# Tuning a nanobody against endoribonuclease YbeY

The target, endoribonuclease YbeY from unclassified Planctomycetota: MRIEVSFDVPADLNAEEARRAAEAALAHGGRSDGQLAIIFVSDETLAGLHGRFLGDPSRTDVMAFDLSDEEGAEFEVYISVDRAREVSASRSVSLQRELALYLVHGTLHLCGHDDHDEDARASMRRAETTIMDSLGYPRDDAPHEYASE

The starting nanobody, numbered sequentially along its chain: QVQLVESGGGSVQAGGSLRLSCAASGQRFGLSRIGWFRQAPGKEREGVAALDKEDDPTYYADSVKGRFTVSLDNAKNTVYLQMNSLKPEDTALYYCAAWDLTTGTGFTIYMKIYWGQGTQVTVSA

Predicted complex (target, then binder):
């Protein structure tokens, strides 16, 4: 998997760390071919994407796009640094750790993980824990409550 | 898998009309959104119009409001873009796209987006 990392805004997670987190998630998900772009952006940028595709300019933390076709896998993950900063402060975890979690979570969706029901959510949570442990990030023993709506 | 095939592009004089069609095949129309994007030379791809599976429009670009109408024929799994009062600035490659409205749990919105190959629209002054 070719991984490219770009920063539209500054983030505490550097490109090498982001690439390592993406590689760990892709390896866990059994993905080895194609391209993945990881883009760190502002809330404003992500809300614009949300509005165009979902008709609702409300904010979200991560948008993961599966652009794959018959020629190969092509993925994009957009991560809001603003939202990660807010959440990390309220949960007393580092911004770096929160950004890595968002990246891992978005990448697992692209690998076919699902969190629409309780069993799927539990499976995804276990995958996140395994990957985050392998990267050396502190555990979050409390369930991470993802906003719906 | 969803396959999208556009048709109806061509050349027209300013003030004229065209109707684009997008036939969906493969996996049944279970995707919650379908719509039209366009890309003019040297510009980024932009959204034009979209609707949900209930044939309710969910988006129109400001530049096309009142002139373009998106619609759905569920029986044929076909989406249309009626383009009236065409202007030279409407010249672009027009793409059909389909995707799910994902209300992802927590922080993440995941979308699989299917794109057509595009159909050219050229509007002469």
């Amino acid at each position: 998997m070719r991984i490219e990392v770009s920063f539209d805004v500054p983030a505490d997670l550097n490109a090498e760390e982001a690439r390592r987190a993406a590689e760990a998630a892709l390896a866990h998900g059994g993905r080895s071919d194609g391209q993945l772009a990881i883009i760190f952006v502002s809330d404003e940028t992500l809300a614009g994407l949300h509005g165009r595709f979902l008709g609702d300019p409300s904010r979200t933390d991560v948008m993961a796009f599966d652009l794959s076709d018959e020629e190969g896998a092509e993925f994009e993950v957009y991560i809001s640094v603003d939202r990660a900063r807010e959440v990390s402060a309220s949960r007393s975890v580092s911004l770096q750790r929160e950004l890595a979690l968002y990246l891992v979570h978005g990448t697992l969706h692209l690998c076919g993980h699902d969190d629409h029901d309780e069993d799927a959510r539990a499976s995804m949570r276990r995958a996140e824990t395994t990957i985050m442990d392998s990267l050396g990030y502190p555990r979050d023993d409390a369930p991470h409550e993802y906003a719906s709506e | 898998q969803v396959q999208l095939v556009e048709s109806g592009g061509g050349s027209v004089q300013a003030g004229g009309s065209l109707r684009l069609s997008c036939a969906a095949s493969g996996q049944r129309f279970g995707l919650s959104r379908i719509g039209w994007f366009r890309q003019a030379p040297g510009k980024e791809r932009e959204g034009v119009a979209a609707l949900d599976k209930e044939d309710d429009p969910t988006y129109y670009a400001d530049s096309v409001k009142g002139r373009f109408t998106v619609s759905l024929d569920n029986a044929k799994n076909t989406v249309y873009l009626q383009m009236n009062s065409l202007k030279p600035e409407d010249t672009a490659l027009y793409y059909c796209a389909a995707w799910d409205l994902t209300t992802g749990t927590g922080f993440t919105i995941y979308m699989k987006i299917y794109w057509g190959q595009g159909t050219q629209v050229t509007v002469s002054a």

All structures and binding effects here are predictions, and however plausible, none was measured.

Step 1. T105D/I109L left computed binding about level, so the starting design remained the running best. Leu109 kept isoleucine's packing against the target's His50, Leu54, Thr60 and Met63, and its backbone hydrogen bonds to Val62 and Ala64. Asp105 formed a salt bridge with the target's Arg125 but sat near the like-charged Asp115, where threonine had packed. Those effects may have cancelled.

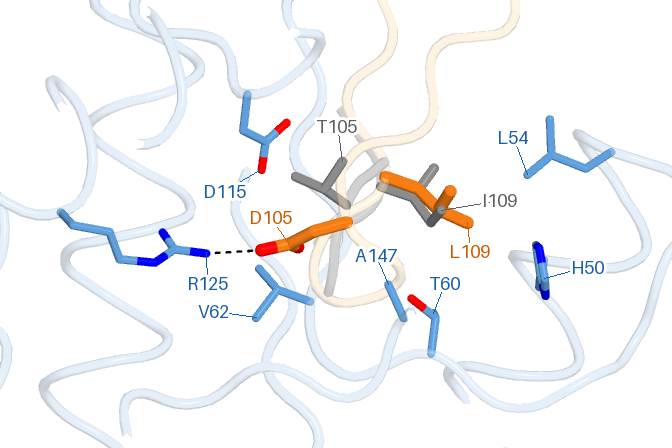
I109L and T105D near target His50, Leu54, Asp115 and Arg125, with old side chains gray, new ones orange and target residues blue. Dashes in these pictures mark polar contacts in a single prediction; only those that persist from model to model count as bonds in the text.

Step 2. F107E/Y110R was predicted to bind worse. In the binder's CDR3 loop, Phe107 had rested on the target's Tyr146, while Tyr110 touched Ala64, Asp66, His109 and Leu110. The variant could not be placed reliably, but charged groups may be poor substitutes for those rings.

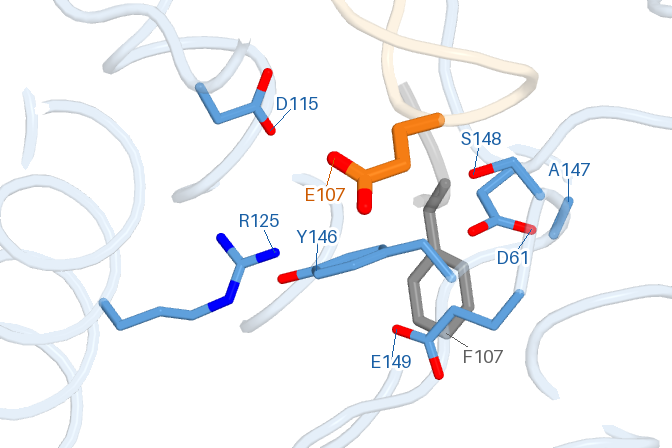
F107E with target Asp61, Arg125 and Tyr146.

Step 3. F107Y/Y110L made little difference by the score and was not kept. Tyr107 only grazed the target's Thr60, Val62 and Ala147, and Leu110 only brushed Ala64. The binder's Lys112 also lost its salt bridge to the target's Asp66, while its Thr102 gained packing on His116. The contacts do not explain why these losses cost so little.

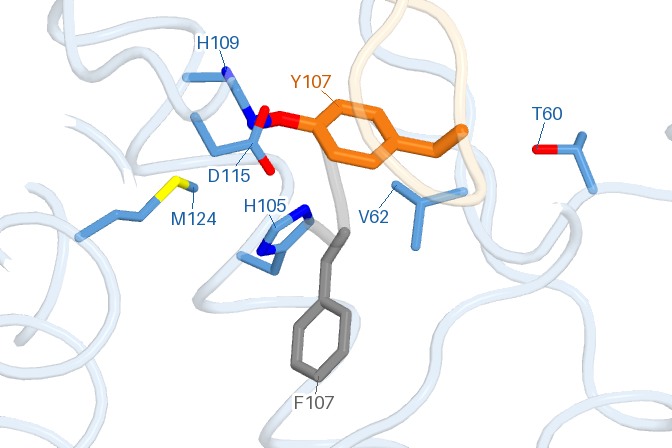
F107Y near target Thr60 and Val62, with the old binder laid onto the new pose.

Step 4. Y110N alone was expected to reduce affinity, and gave no dependable pose. It removed the binder tyrosine's packing and its hydrogen bond to the target's Asp66. Since leucine had been tolerated in step 3, the trouble may have been a polar amide beside the target's nonpolar Ala64 and Leu110.

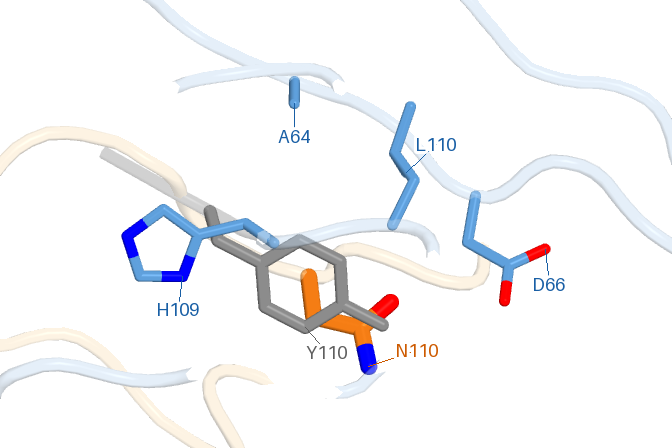
Y110N with target Ala64, Asp66, His109 and Leu110.

Step 5. With W99I/F107L, computed binding went down, and the binder's position became uncertain. Its Trp99 had packed on the target's Phe53 and hydrogen-bonded to that residue's backbone, a bond isoleucine's side chain cannot make. Leu107 removed a second ring, so either change could have been responsible.

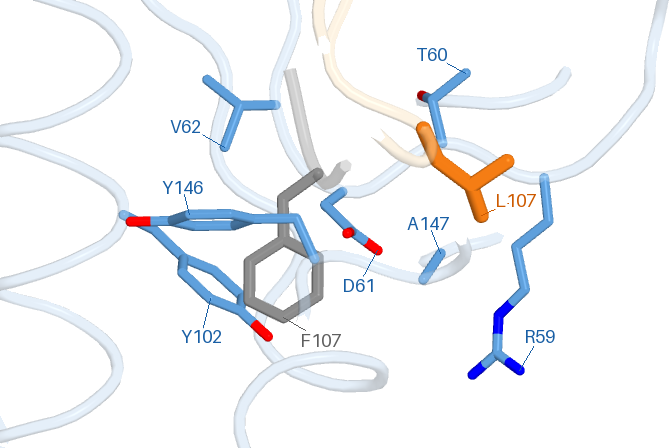
F107L among target Thr60, Asp61, Val62 and Tyr146.

Step 6. I113Y was predicted to destabilize the complex. The binder's Ile113 had nestled against the target's Phe53, Phe65 and Leu67, with its backbone bonded to Asp66. No trustworthy pose emerged, but tyrosine was plausibly too bulky for this hydrophobic patch.

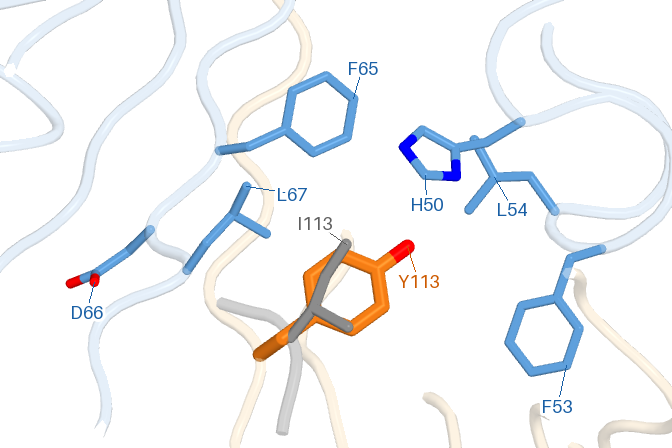
I113Y with target Phe53, Phe65, Asp66 and Leu67.

Step 7. W99E/G104L was inferior by the score, again without a settled pose. Glutamate replaced the binder's ring on the target's Phe53 with a charge, a likely cost. The binder's Gly104 had no steady target contact, but leucine there might also have restricted the loop.

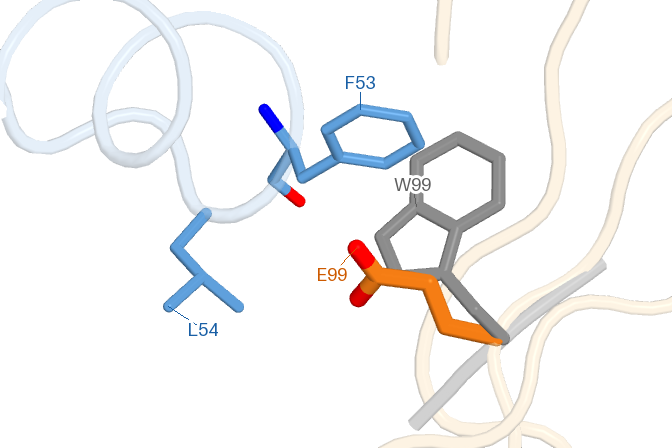
W99E beside target Phe53 and Leu54, with the variant laid onto the earlier design's pose.

Step 8. Computed binding went down with F107A/I113S. Alanine removed the binder's ring from the target's Tyr146, and serine put a small polar group where isoleucine had met Phe53, Phe65 and Leu67. Lost hydrophobic packing is a reasonable guess, though the model could not place this variant with confidence.

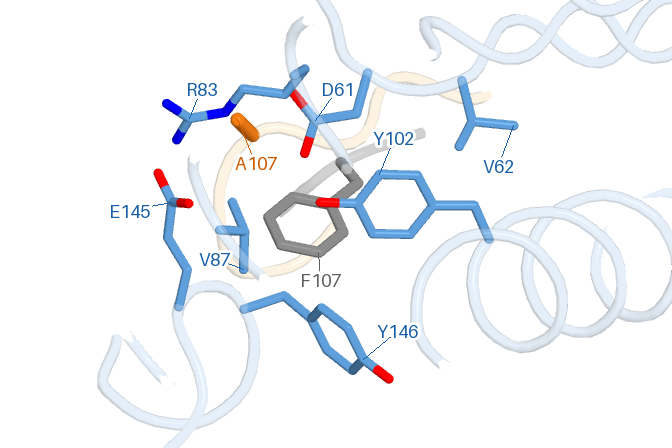
F107A with target Asp61, Val62 and Tyr146.

Step 9. R33Y/T108H was predicted to bind better and became the running best. In CDR1, Tyr33 packed on the target's Leu54, where arginine had hydrogen-bonded to the backbone. His108 preserved threonine's packing and hydrogen bond with the target's His105, and also reached Tyr146. The binder's Gly106 gained a backbone hydrogen bond to the target's Thr60. Either new ring may have helped by covering more surface.

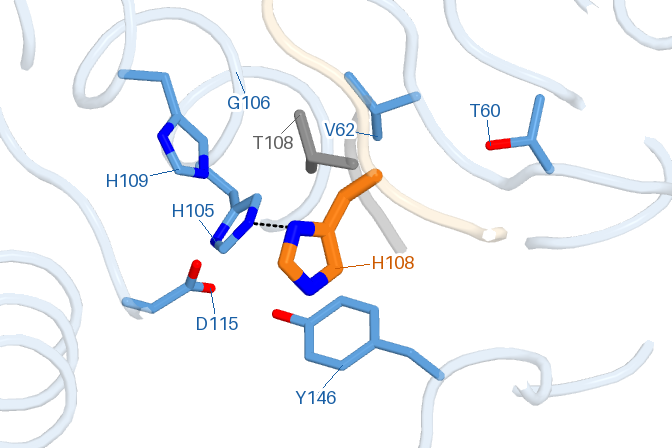
T108H with target His105 and Tyr146.

Step 10. G106L/I113D was expected to reduce affinity sharply, and its pose was unresolved. Aspartate at binder position 113 would bring a charge to the target's Phe53, Phe65 and Leu67, probably a heavy penalty. Leu106 might also have disturbed the backbone bond that glycine made to the target's Thr60.

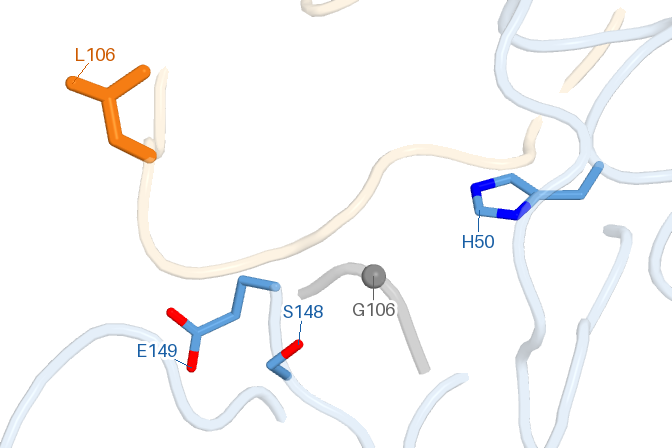
G106L with target His50, Ser148 and Glu149, the variant laid onto the earlier design's pose.

Step 11. T103A/G106P was predicted to stabilize the complex, and both changes were carried forward. Ala103 gave up threonine's hydrogen bond and packing with the target's His109, keeping only a faint touch there and at Asp114 and His116. Pro106 retained the backbone bond to the target's Thr60. These contacts do not account for the gain, though proline may have stiffened the loop in a useful shape.

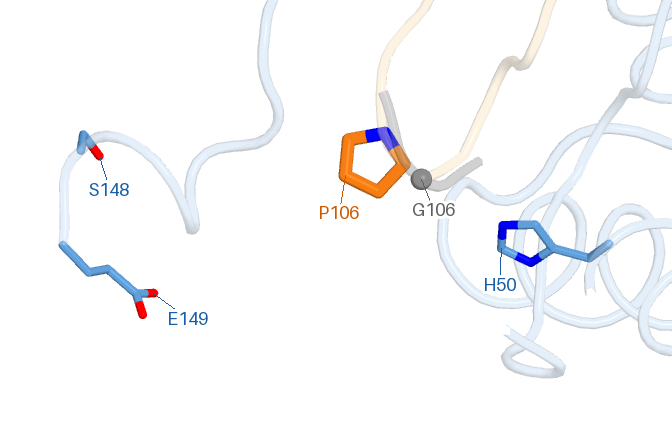
G106P with target His50, Ser148 and Glu149.

Step 12. Y33W/H108V proved inferior by the score. Trp33 still packed on the target's Leu54. Val108 touched the target's Val62 and His105, but lost histidine's hydrogen bond to His105 and its reach to Tyr146. That loss could explain the drop, although the larger ring at 33 may have contributed.

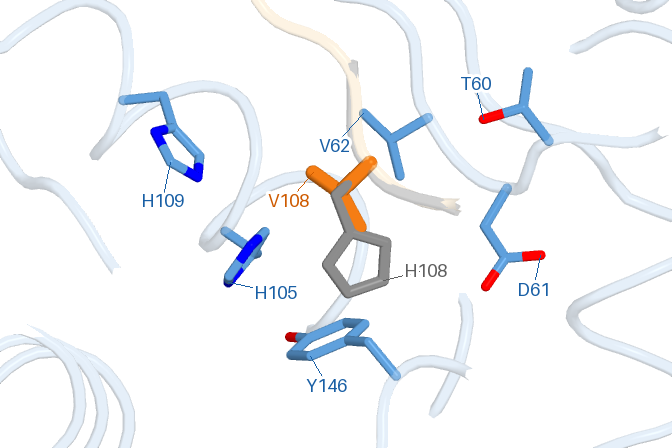
H108V with target Val62, His105 and Tyr146.

Step 13. Y33L/A103V was predicted to bind far worse, with no reliable pose. Leucine removed the binder's ring from the target's Leu54, while valine added branched bulk close to the target's His109, Asp114 and His116. Neither change clearly explains so large a fall.

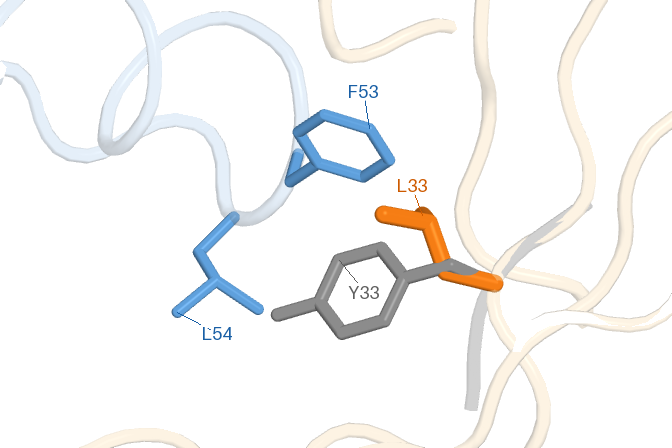
Y33L near target Phe53 and Leu54, with the variant laid onto the earlier design's pose.

Step 14. L101Y/A103D was predicted to destabilize the complex. Tyr101 packed on the target's Leu54 as leucine had, but Asp103 made no steady contact, perhaps repelled by the target's Asp114. Elsewhere, the binder's Tyr33 gained a hydrogen bond to the Leu54 backbone, and its Tyr110 lost packing on the target's Ala64.

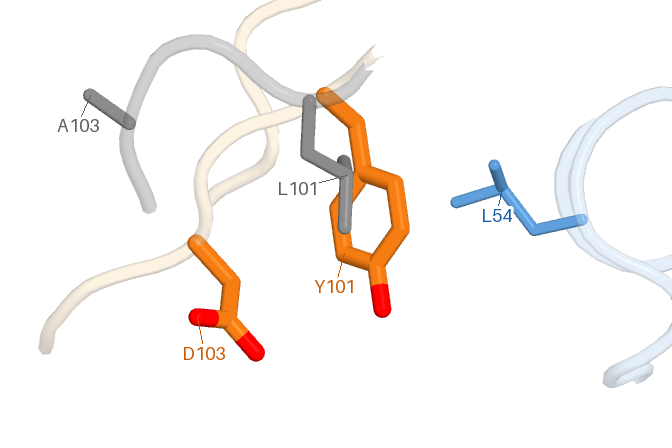
A103D and L101Y with target Leu54, the old binder laid onto the new pose.

Step 15. With F107H/I113V, computed binding went up, giving a new running best. His107 kept phenylalanine's backbone bonds to the target's Thr60, Asp61 and Val62 and its packing on Asp61, and added packing and a hydrogen bond with Glu145. A polar ring seems suited to these acidic neighbours. The smaller Val113 held the target's Phe65 and Leu67 but lost Phe53 in this model. The two changes were not tested separately.

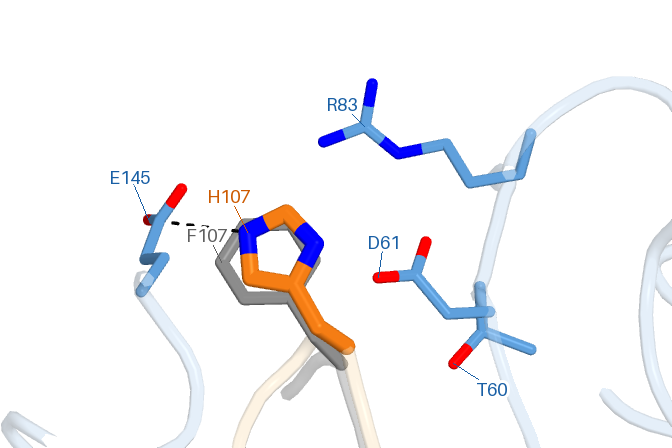
F107H with target Thr60, Asp61 and Glu145.

Step 16. L101V alone was expected to enhance affinity, and it joined the running best. The binder's Leu101 no longer had a steady contact in the preceding model, whereas valine packed on the target's Leu54. The binder's His107 also gained a hydrogen bond to the target's Asp61 and packing on Tyr146, suggesting that the shorter side chain let the loop settle better.

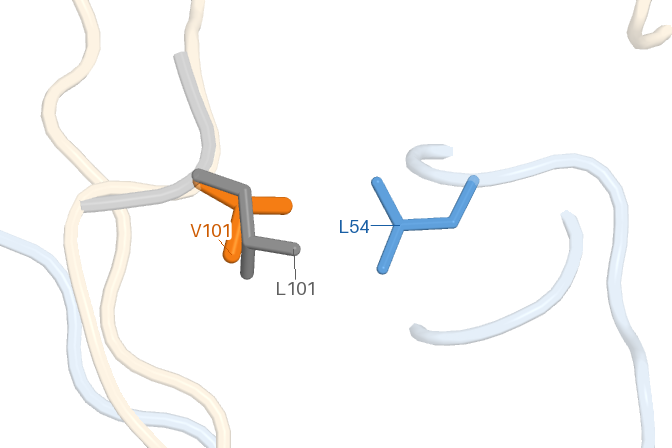
L101V beside target Leu54.

Step 17. Y110A/M111L left predicted affinity essentially unchanged and was not adopted. Ala110 kept the target's His109 but lost its Ala64 and Gly106. Leu111 preserved methionine's backbone bonds and packing on the target's Phe53 and Phe65, but not Leu54. Among other shifts, the binder's His108 gained hydrogen bonds to the target's His105 and Asp115, possibly compensating, while its His107 lost the side-chain bond to Asp61.

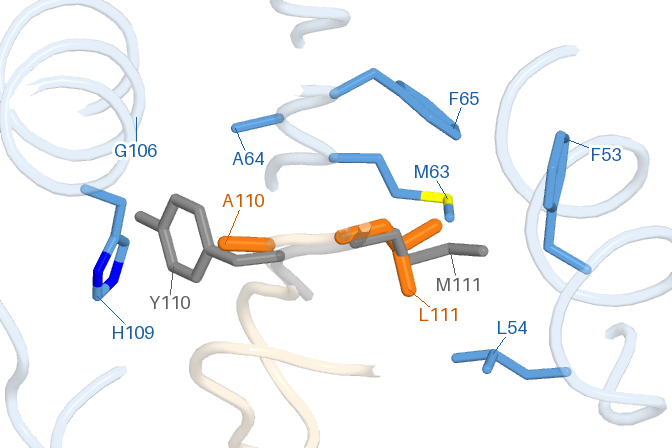
M111L and Y110A with target Phe53, Leu54, Ala64, Phe65 and His109.

The best design overall came from step 16 and carried R33Y/L101V/T103A/G106P/F107H/T108H/I113V. It was predicted to bind far better than the start, with a confidently modelled interface.

Its sequence: QVQLVESGGGSVQAGGSLRLSCAASGQRFGLSYIGWFRQAPGKEREGVAALDKEDDPTYYADSVKGRFTVSLDNAKNTVYLQMNSLKPEDTALYYCAAWDVTAGTPHHIYMKVYWGQGTQVTVSA

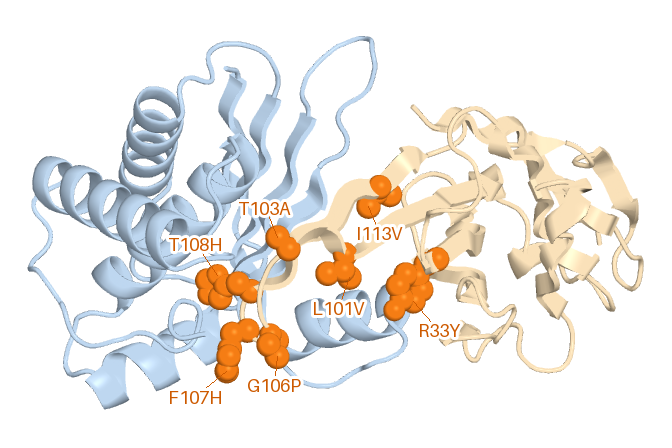
The final complex, with the target pale blue, the binder pale orange and side chains that differ from the start as orange spheres.

For this target, the predictions favor a CDR3 that lies along an exposed strand. Binder residues 107, 109, 111 and 113 pair their backbones with the target's Asp61, Val62, Ala64 and Asp66, while the binder's Lys112 adds a salt bridge to Asp66.

The target's hydrophobic patch of Phe53, Leu54, Phe65 and Leu67 appears to want nonpolar cover. The binder supplies it with Tyr33, Phe37, Trp99, Val101, Ile109, Met111 and Val113. Leucine was tolerated at 109 and 111, and valine at 101 was the only gain traced to a single change. Near the target's Asp61, His105, Glu145 and Tyr146, the favored designs had histidines at binder positions 107 and 108, supported by Pro106 and a small Ala103, though these all arrived in paired changes.

The clearest things to avoid are tyrosine at binder position 113 and asparagine at 110, each predicted to bind worse on its own. Position 110 did not seem to need its ring, since variants with leucine or alanine held level. Paired changes also argue, less firmly, against replacing Trp99, placing serine or aspartate at 113, or putting valine or aspartate at 103.